# Shaping a nanobody against AhpD

The target is bacterial alkyl hydroperoxide reductase AhpD: MGNSPAALNAYLAMSGALAEGDLKPADREAVYLAVSVGNGCQYCVSAHTVIAKKAGLLEEETLAVRRFESPDAKRAALLEFVRKVIAAKGFVADAEIEAVRTAGYSSGQIAEAVGYIGLATFSNLFNHVNDTELDFPAAKELES

The starting nanobody, numbered sequentially along its chain: EVQLVESGGGLVQAGGSLRLSCVASGIEYAFYFAAWYRQPPGNERDWVATIMNKVTVYADSVKGRFTVSRDNAKNTLYLQMNSLEPEDTATYYCWDVWLAIWGQGTLVTVSS

Here is the predicted structure of the unmutated complex.
Amino acid sequence: MGNSPAALNAYLAMSGALAEGDLKPADREAVYLAVSVGNGCQYCVSAHTVIAKKAGLLEEETLAVRRFESPDAKRAALLEFVRKVIAAKGFVADAEIEAVRTAGYSSGQIAEAVGYIGLATFSNLFNHVNDTELDFPAAKELES
Amino acid sequence: EVQLVESGGGLVQAGGSLRLSCVASGIEYAFYFAAWYRQPPGNERDWVATIMNKVTVYADSVKGRFTVSRDNAKNTLYLQMNSLEPEDTATYYCWDVWLAIWGQGTLVTVSS
């Protein structure tokens, strides 16, 4: 991204396309934030905590999202699905997809959530590669 | 409401320098991922520079002459423009990528 117009343009195009979707800003930011904590990108966690609060998440919810949890039962179901997708590299059972549909997400919104896993991971890994010193960064949960 | 406002544009002689500022309001911190664009008279908006974290990337036409930076305490994004050429004449816009908002633009005119 930083050293390549092609990489930067690819990220921006994907981000722009997903922004036109049906997944609501609060859900988008919750997914982005959870993925970023899991990948240990403190820069992205800092940024998306601020943006998530602007999108309507309370401070305490931004902390719960670090563990793929939410006091909002609907969003909690989405985050549990996202956690399972990441852990299983997408090989989730039909029951897991149905649980998130039953919670109130359309098939399109579920696909968009997977898109946001990819988008967040892109920026998380880009920051690690470009911000990595000789020592490897440790993945850590952010307390704020 | 989150707003970005550019300033620092004006008329400058070729070879001169200007520093543009873009101030964010309505949000505690901005410019985690940000860019400068410019629109020359009668042309499309062109990418100039991008900043995210410690990484900066520049269009070939400005590399070595322009520097993007930010001051988080002032919620401000900067573009330092040195060795200005008449071809740099344009309206300059800041863009916050993750907030998805543009500034209003500031005109830079470089005379020979």

Every structure and every effect on binding described here is computed rather than measured.

## CDR1 and its neighbours

Problem: The binder's Phe31 makes no steady contact with the target. Does the Phe31Val mutant bind worse than the starting design?

Solution: Yes, it is predicted to be far worse. The mutant cannot be placed reliably on AhpD, so contacts do not explain the loss. The ring may support the shape of CDR1. The starting sequence remains the working design.

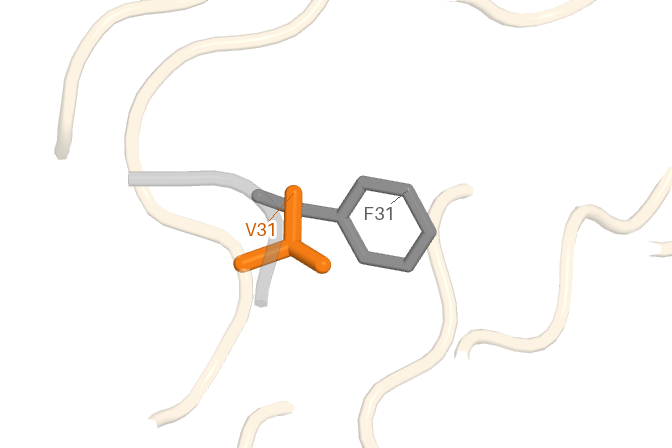
Phe31Val laid onto the earlier pose, with the old side chain gray and the new one orange; target residues, blue in close-ups, are too distant to appear. These views use one predicted model apiece and draw its polar contacts as dashes; the discussion ignores those that don't recur across predictions.

Problem: The backbone of binder Gly26 hydrogen-bonds to target Lys54, while Val97 in CDR3 rests on target Leu12. Is binding preserved in Gly26Phe/Val97Leu?

Solution: No, predicted binding falls sharply, and both mutations are dropped. No convincing complex emerges. Either larger side chain could crowd the interface, but their effects cannot be separated.

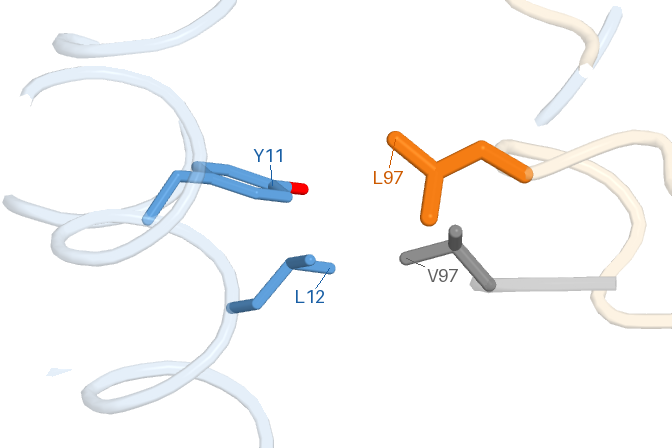
Val97Leu beside target Tyr11 and Leu12.

Problem: Phe33 in CDR1 lies against Leu8 and Tyr11 on a target helix. Is Phe33Ser worse at binding the target than the working design?

Solution: Yes, it is computed to be worse, so Phe33 stays. Serine only grazes target Tyr11, and binder Tyr32 loses its hydrogen bonds to target Tyr43 and Ser46. Binder Trp47 and Met52 gain packing, apparently too little to replace the ring.

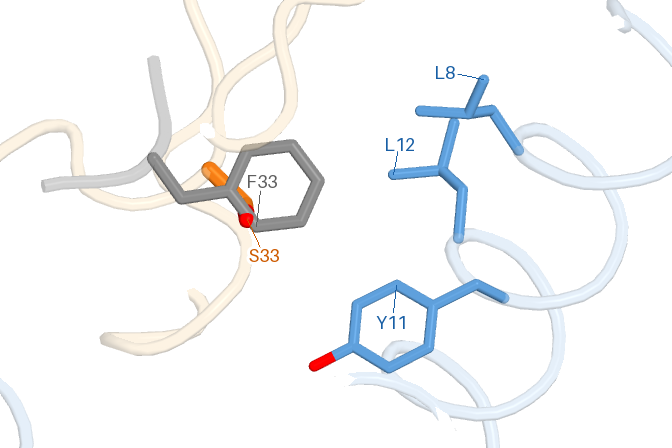
Phe33Ser with target Leu8, Tyr11 and Leu12.

Problem: In CDR1, Ile27 touches target Val50. Binder Tyr32 contacts target Tyr43, Ser46 and Ala47, hydrogen-bonding to Ser46 and, through the backbone, to Tyr43. Does binding get worse or better with Ile27Val/Tyr32Phe?

Solution: Worse, by prediction, and neither mutation is kept. The shorter Val27 hardly reaches target Val50. Phe32 gains target Val50 and Phe136 but, lacking a hydroxyl, loses Ser46. Either loss could be responsible.

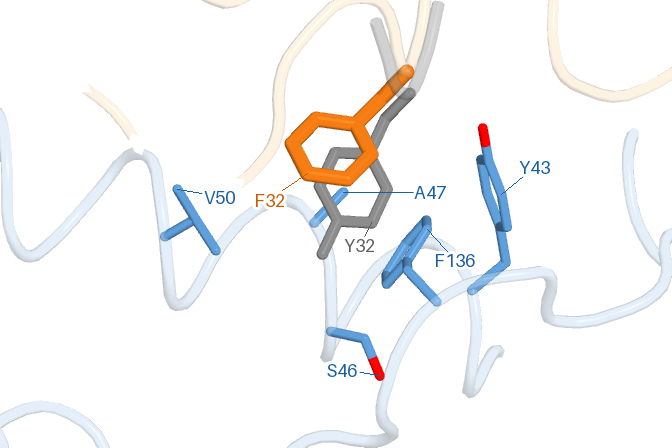
Tyr32Phe among target Tyr43, Ser46, Ala47, Val50 and Phe136.

## The CDR2 edge

Problem: Binder Thr56 just brushes target Gly2. Does Thr56Ile bind worse than the working design?

Solution: No, the predictions are comparable, and Thr56 stays. Isoleucine merely skims target Asn3, suggesting that neither side chain contributes much here.

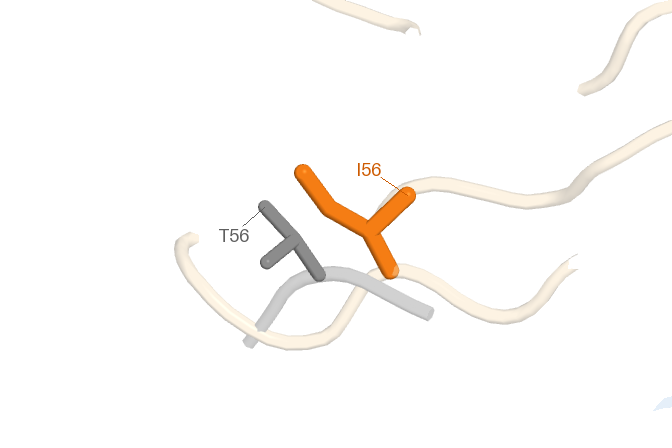
Thr56Ile, with no target residue near enough to draw.

## Around target Tyr11 and Tyr43

Problem: Binder Tyr32 lies along target Tyr43, Ser46 and Ala47. Trp98 in CDR3 hydrogen-bonds to target Tyr11 and nestles against Tyr43, Ala47, His48 and Ile51. Does binding survive Tyr32Ile/Trp98Tyr?

Solution: Predicted binding is greatly reduced, and the pair is discarded. No dependable bound arrangement is found. Both side chains shrink and may fit this helical surface poorly, though neither can be blamed alone.

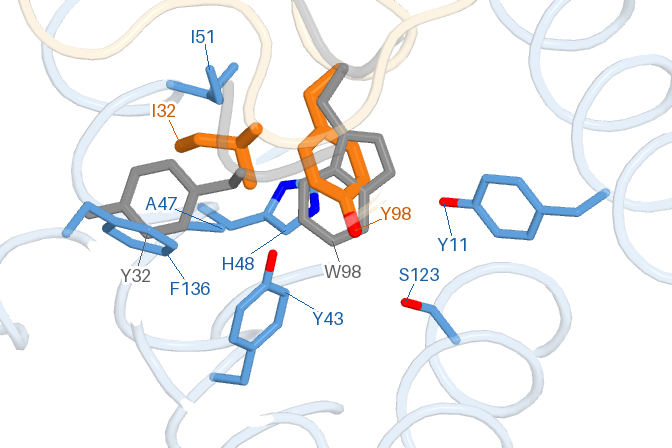
Tyr32Ile/Trp98Tyr near target Tyr11, Tyr43, His48 and Phe136.

Problem: Binder Gly26 makes a backbone hydrogen bond to target Lys54, and binder Phe33 meets target Leu8 and Tyr11. Is Gly26Asn/Phe33Tyr a worse binder than the working design?

Solution: No, it is predicted to be better and becomes the working design. Asn26 keeps the backbone bond. Tyr33 sits against target Tyr11 and Ser123 and hydrogen-bonds to Asn127. Binder Trp47, Thr50 and Met52 gain packing, although binder Tyr32 loses target Ser46 and binder Asn53 its backbone bond to target Tyr43. The new hydroxyl plausibly helps, but this pair does not isolate it.

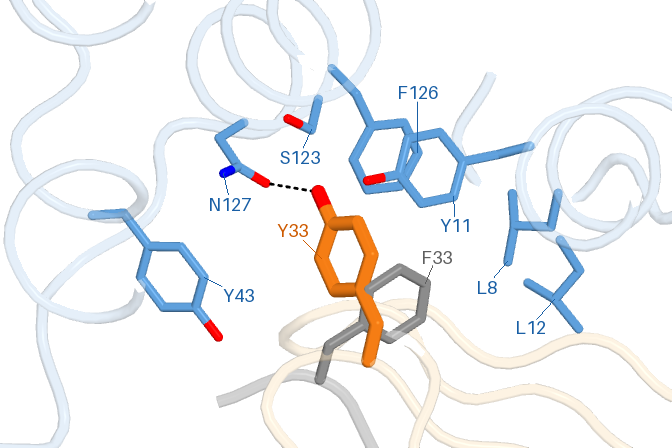
Phe33Tyr with target Leu8, Tyr11, Ser123 and Asn127.

Problem: Binder Tyr32 now leans on target Tyr43, Ala47, Ile51 and Phe136 without hydrogen bonding. Does Tyr32Asn make binding worse or better?

Solution: Better, by prediction, so Asn32 joins the working design. It touches and hydrogen-bonds to target Tyr43. Binder Asn53 also gains a hydrogen bond to that tyrosine, and binder Thr50 gains one to target Asn9. A compact amide may let neighbouring polar groups settle against the target.

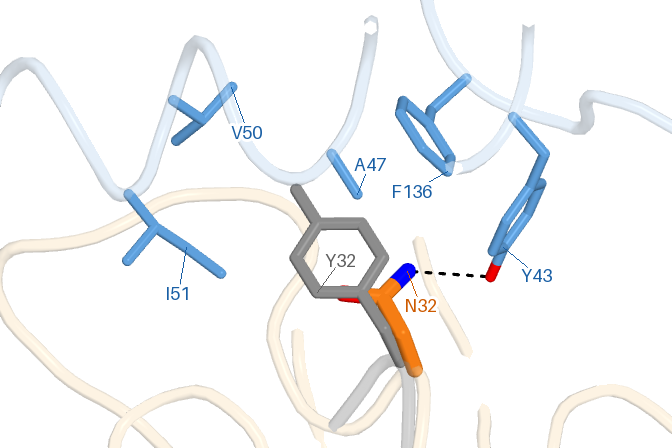
Tyr32Asn beside target Tyr43, Ala47, Ile51 and Phe136.

Problem: Binder Tyr33 contacts target Tyr11 and Ser123 and bonds to Asn127. Does the reversal Tyr33Phe bind worse than the working design?

Solution: Yes, the computed result is far worse, so Tyr33 stays. Phenylalanine touches target Tyr11 and Leu12 but loses Ser123 and Asn127, and the bond from binder Thr50 to target Asn9 disappears. Only a hydroxyl has been removed, which suggests that it anchors the ring and helps align its neighbours.

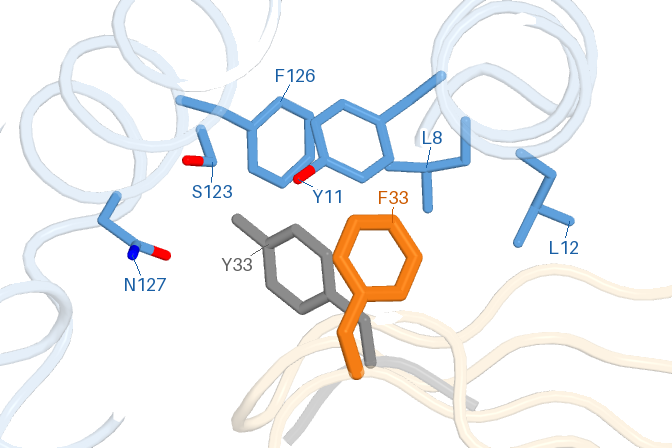
Tyr33Phe with target Tyr11, Leu12, Ser123 and Asn127.

Problem: Binder Asn32 rests against target Tyr43 and hydrogen-bonds to it. Is binding preserved in Asn32Lys?

Solution: No, predicted binding is reduced, and Asn32 remains. Lysine touches target Tyr43 and Phe136 and forms a salt bridge with Asp135, but gives up the hydrogen bond. The charge pair apparently cannot replace the amide's fit.

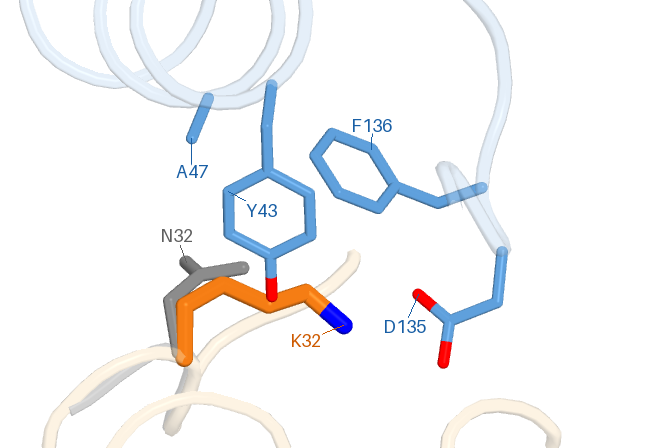
Asn32Lys near target Tyr43, Asp135 and Phe136.

## The flanks of the interface

Problem: Binder Ile27 lies against target Val50 and Lys54. The binder's own Lys54, in CDR2, scarcely meets target Glu133. Is Ile27Val/Lys54Gln worse at binding?

Solution: Yes, it is modelled as worse and is set aside. Val27 loses target Val50, while Gln54 only grazes target Glu133 and Asp135. Binder Arg70 gains a salt bridge to target Asp135, but binder Trp98 loses a hydrogen bond to target Tyr32. Valine again seems too short, though it is never tested alone.

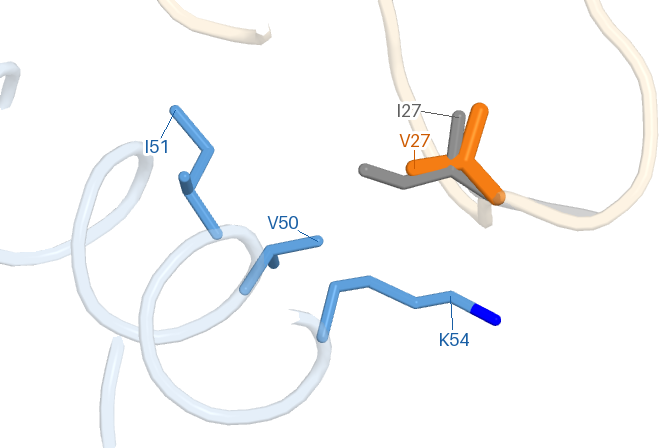
Ile27Val beside target Val50, Ile51 and Lys54.

## The binder loops against the target helices

Problem: Binder Trp98 hydrogen-bonds to target Tyr11 and Tyr32 and fits against Tyr11, Tyr43, Cys44, Ala47, His48 and Ile51. Does binding get worse or better with Trp98Leu?

Solution: Far worse, according to the prediction, so Trp98 stays. The mutant finds no reliable position on the target. Leucine is hydrophobic too, but probably cannot substitute for the broad indole ring and its hydrogen bonding.

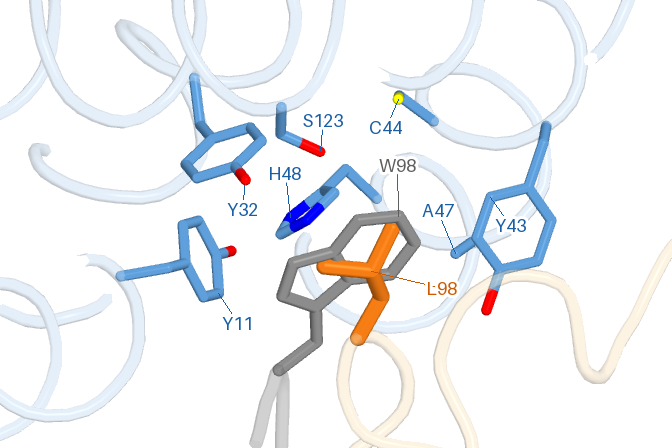
Trp98Leu among target Tyr11, Tyr32, Tyr43 and His48.

Problem: Met52 in CDR2 touches target Leu8, Tyr11 and Phe126, while binder Trp98 bonds to target Tyr11 and Tyr32. Does Met52Phe/Trp98His bind worse than the working design?

Solution: Yes, it is predicted to be far worse, and neither mutation is kept. Phe52 adds target Phe122 and Ser123, but binder Thr50 loses target Leu8 and Asn9. His98 hydrogen-bonds to target His48 instead of the tyrosines and covers less surface. Its smaller ring is a likely cause, although the rigid Phe52 may contribute.

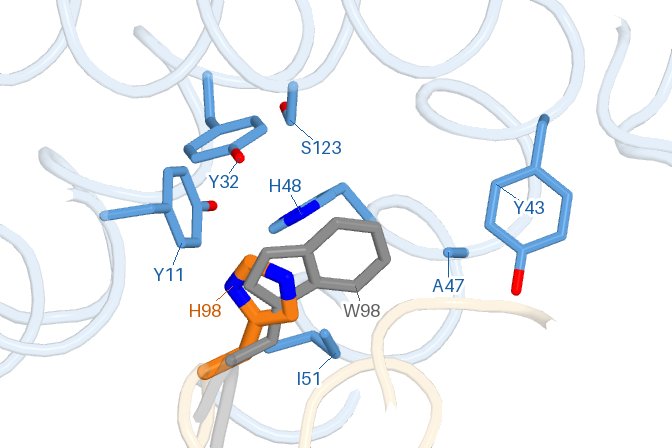
Trp98His with target Tyr11, Tyr32, His48 and Ile51.

Problem: Binder Lys54 has only marginal contact with target Glu133, whereas binder Trp98 links target Tyr11 and Tyr32 with the helix bearing His48. Is binding preserved in Lys54Arg/Trp98Leu?

Solution: No, computed binding drops steeply, and the working design stands. No trustworthy complex appears. Trp98Leu alone already does this, and arginine offers no evident rescue.

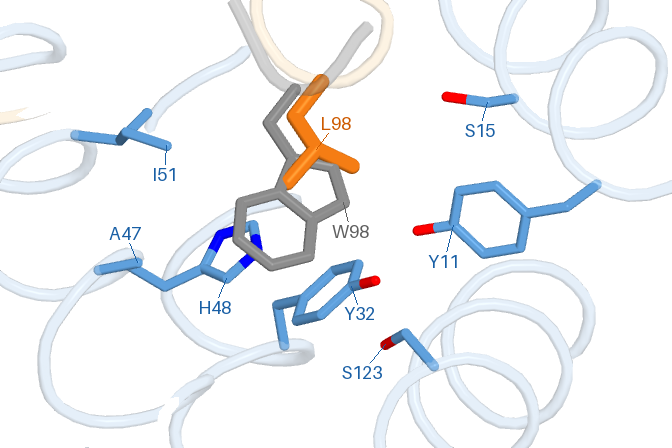
Trp98Leu laid onto the earlier pose, near target Tyr11, Tyr32, His48 and Ile51.

Problem: Binder Asn32 bonds to target Tyr43, and binder Met52 rests on target Leu8, Tyr11 and Phe126. Is Asn32Trp/Met52Tyr worse at binding the target?

Solution: Yes, it is expected to be far worse and is not kept. Trp32 spreads over target Tyr43, Ser46, Ala47 and Phe136. Tyr52 hydrogen-bonds to target Asn127, while binder Tyr33 loses that partner and binder Asn53 loses its bond to target Tyr43. Despite new contacts with the target loop around Asp135, one or both rings seem to displace more useful interactions.

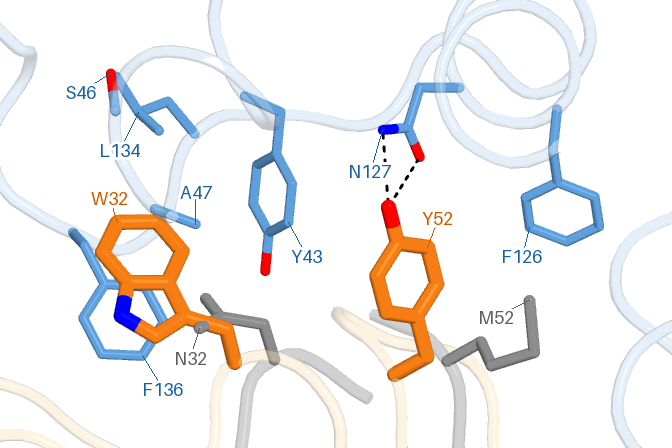
Asn32Trp/Met52Tyr among target Tyr43, Phe126, Asn127 and Phe136.

## The whole interface

The best design carries Gly26Asn/Tyr32Asn/Phe33Tyr. It is predicted to bind better than the start, with moderate confidence in the modelled interface.

Its sequence: EVQLVESGGGLVQAGGSLRLSCVASNIEYAFNYAAWYRQPPGNERDWVATIMNKVTVYADSVKGRFTVSRDNAKNTLYLQMNSLEPEDTATYYCWDVWLAIWGQGTLVTVSS

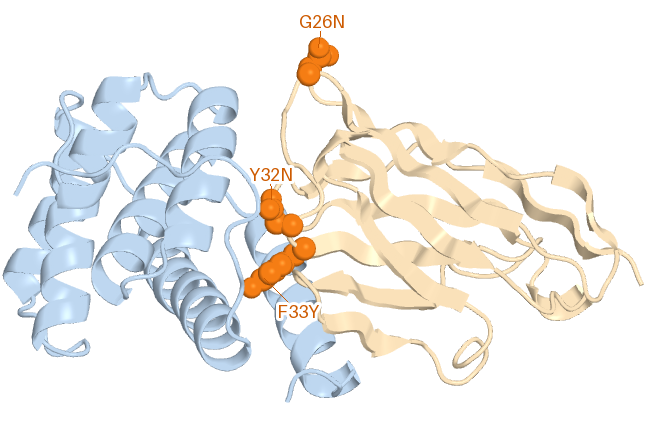
The final complex, with the target pale blue, the binder pale orange and the side chains changed from the start as orange spheres.

What does AhpD want from a binder? The predictions favor tryptophan at binder position 98, spanning the helices and bonding to target Tyr11 and Tyr32. At binder position 33 they favor tyrosine, with its ring against target Tyr11 and its hydroxyl reaching Asn127. At binder position 32 they favor a compact asparagine bonded to target Tyr43.

They also favor keeping binder Phe31, despite its lack of steady contact, and more tentatively Ile27 and Met52, which change only in paired mutations. They argue against shrinking binder Trp98, removing the hydroxyl of Tyr33, or trading the hydrogen bonds to target Tyr43 and Asn127 for extra bulk or a salt bridge.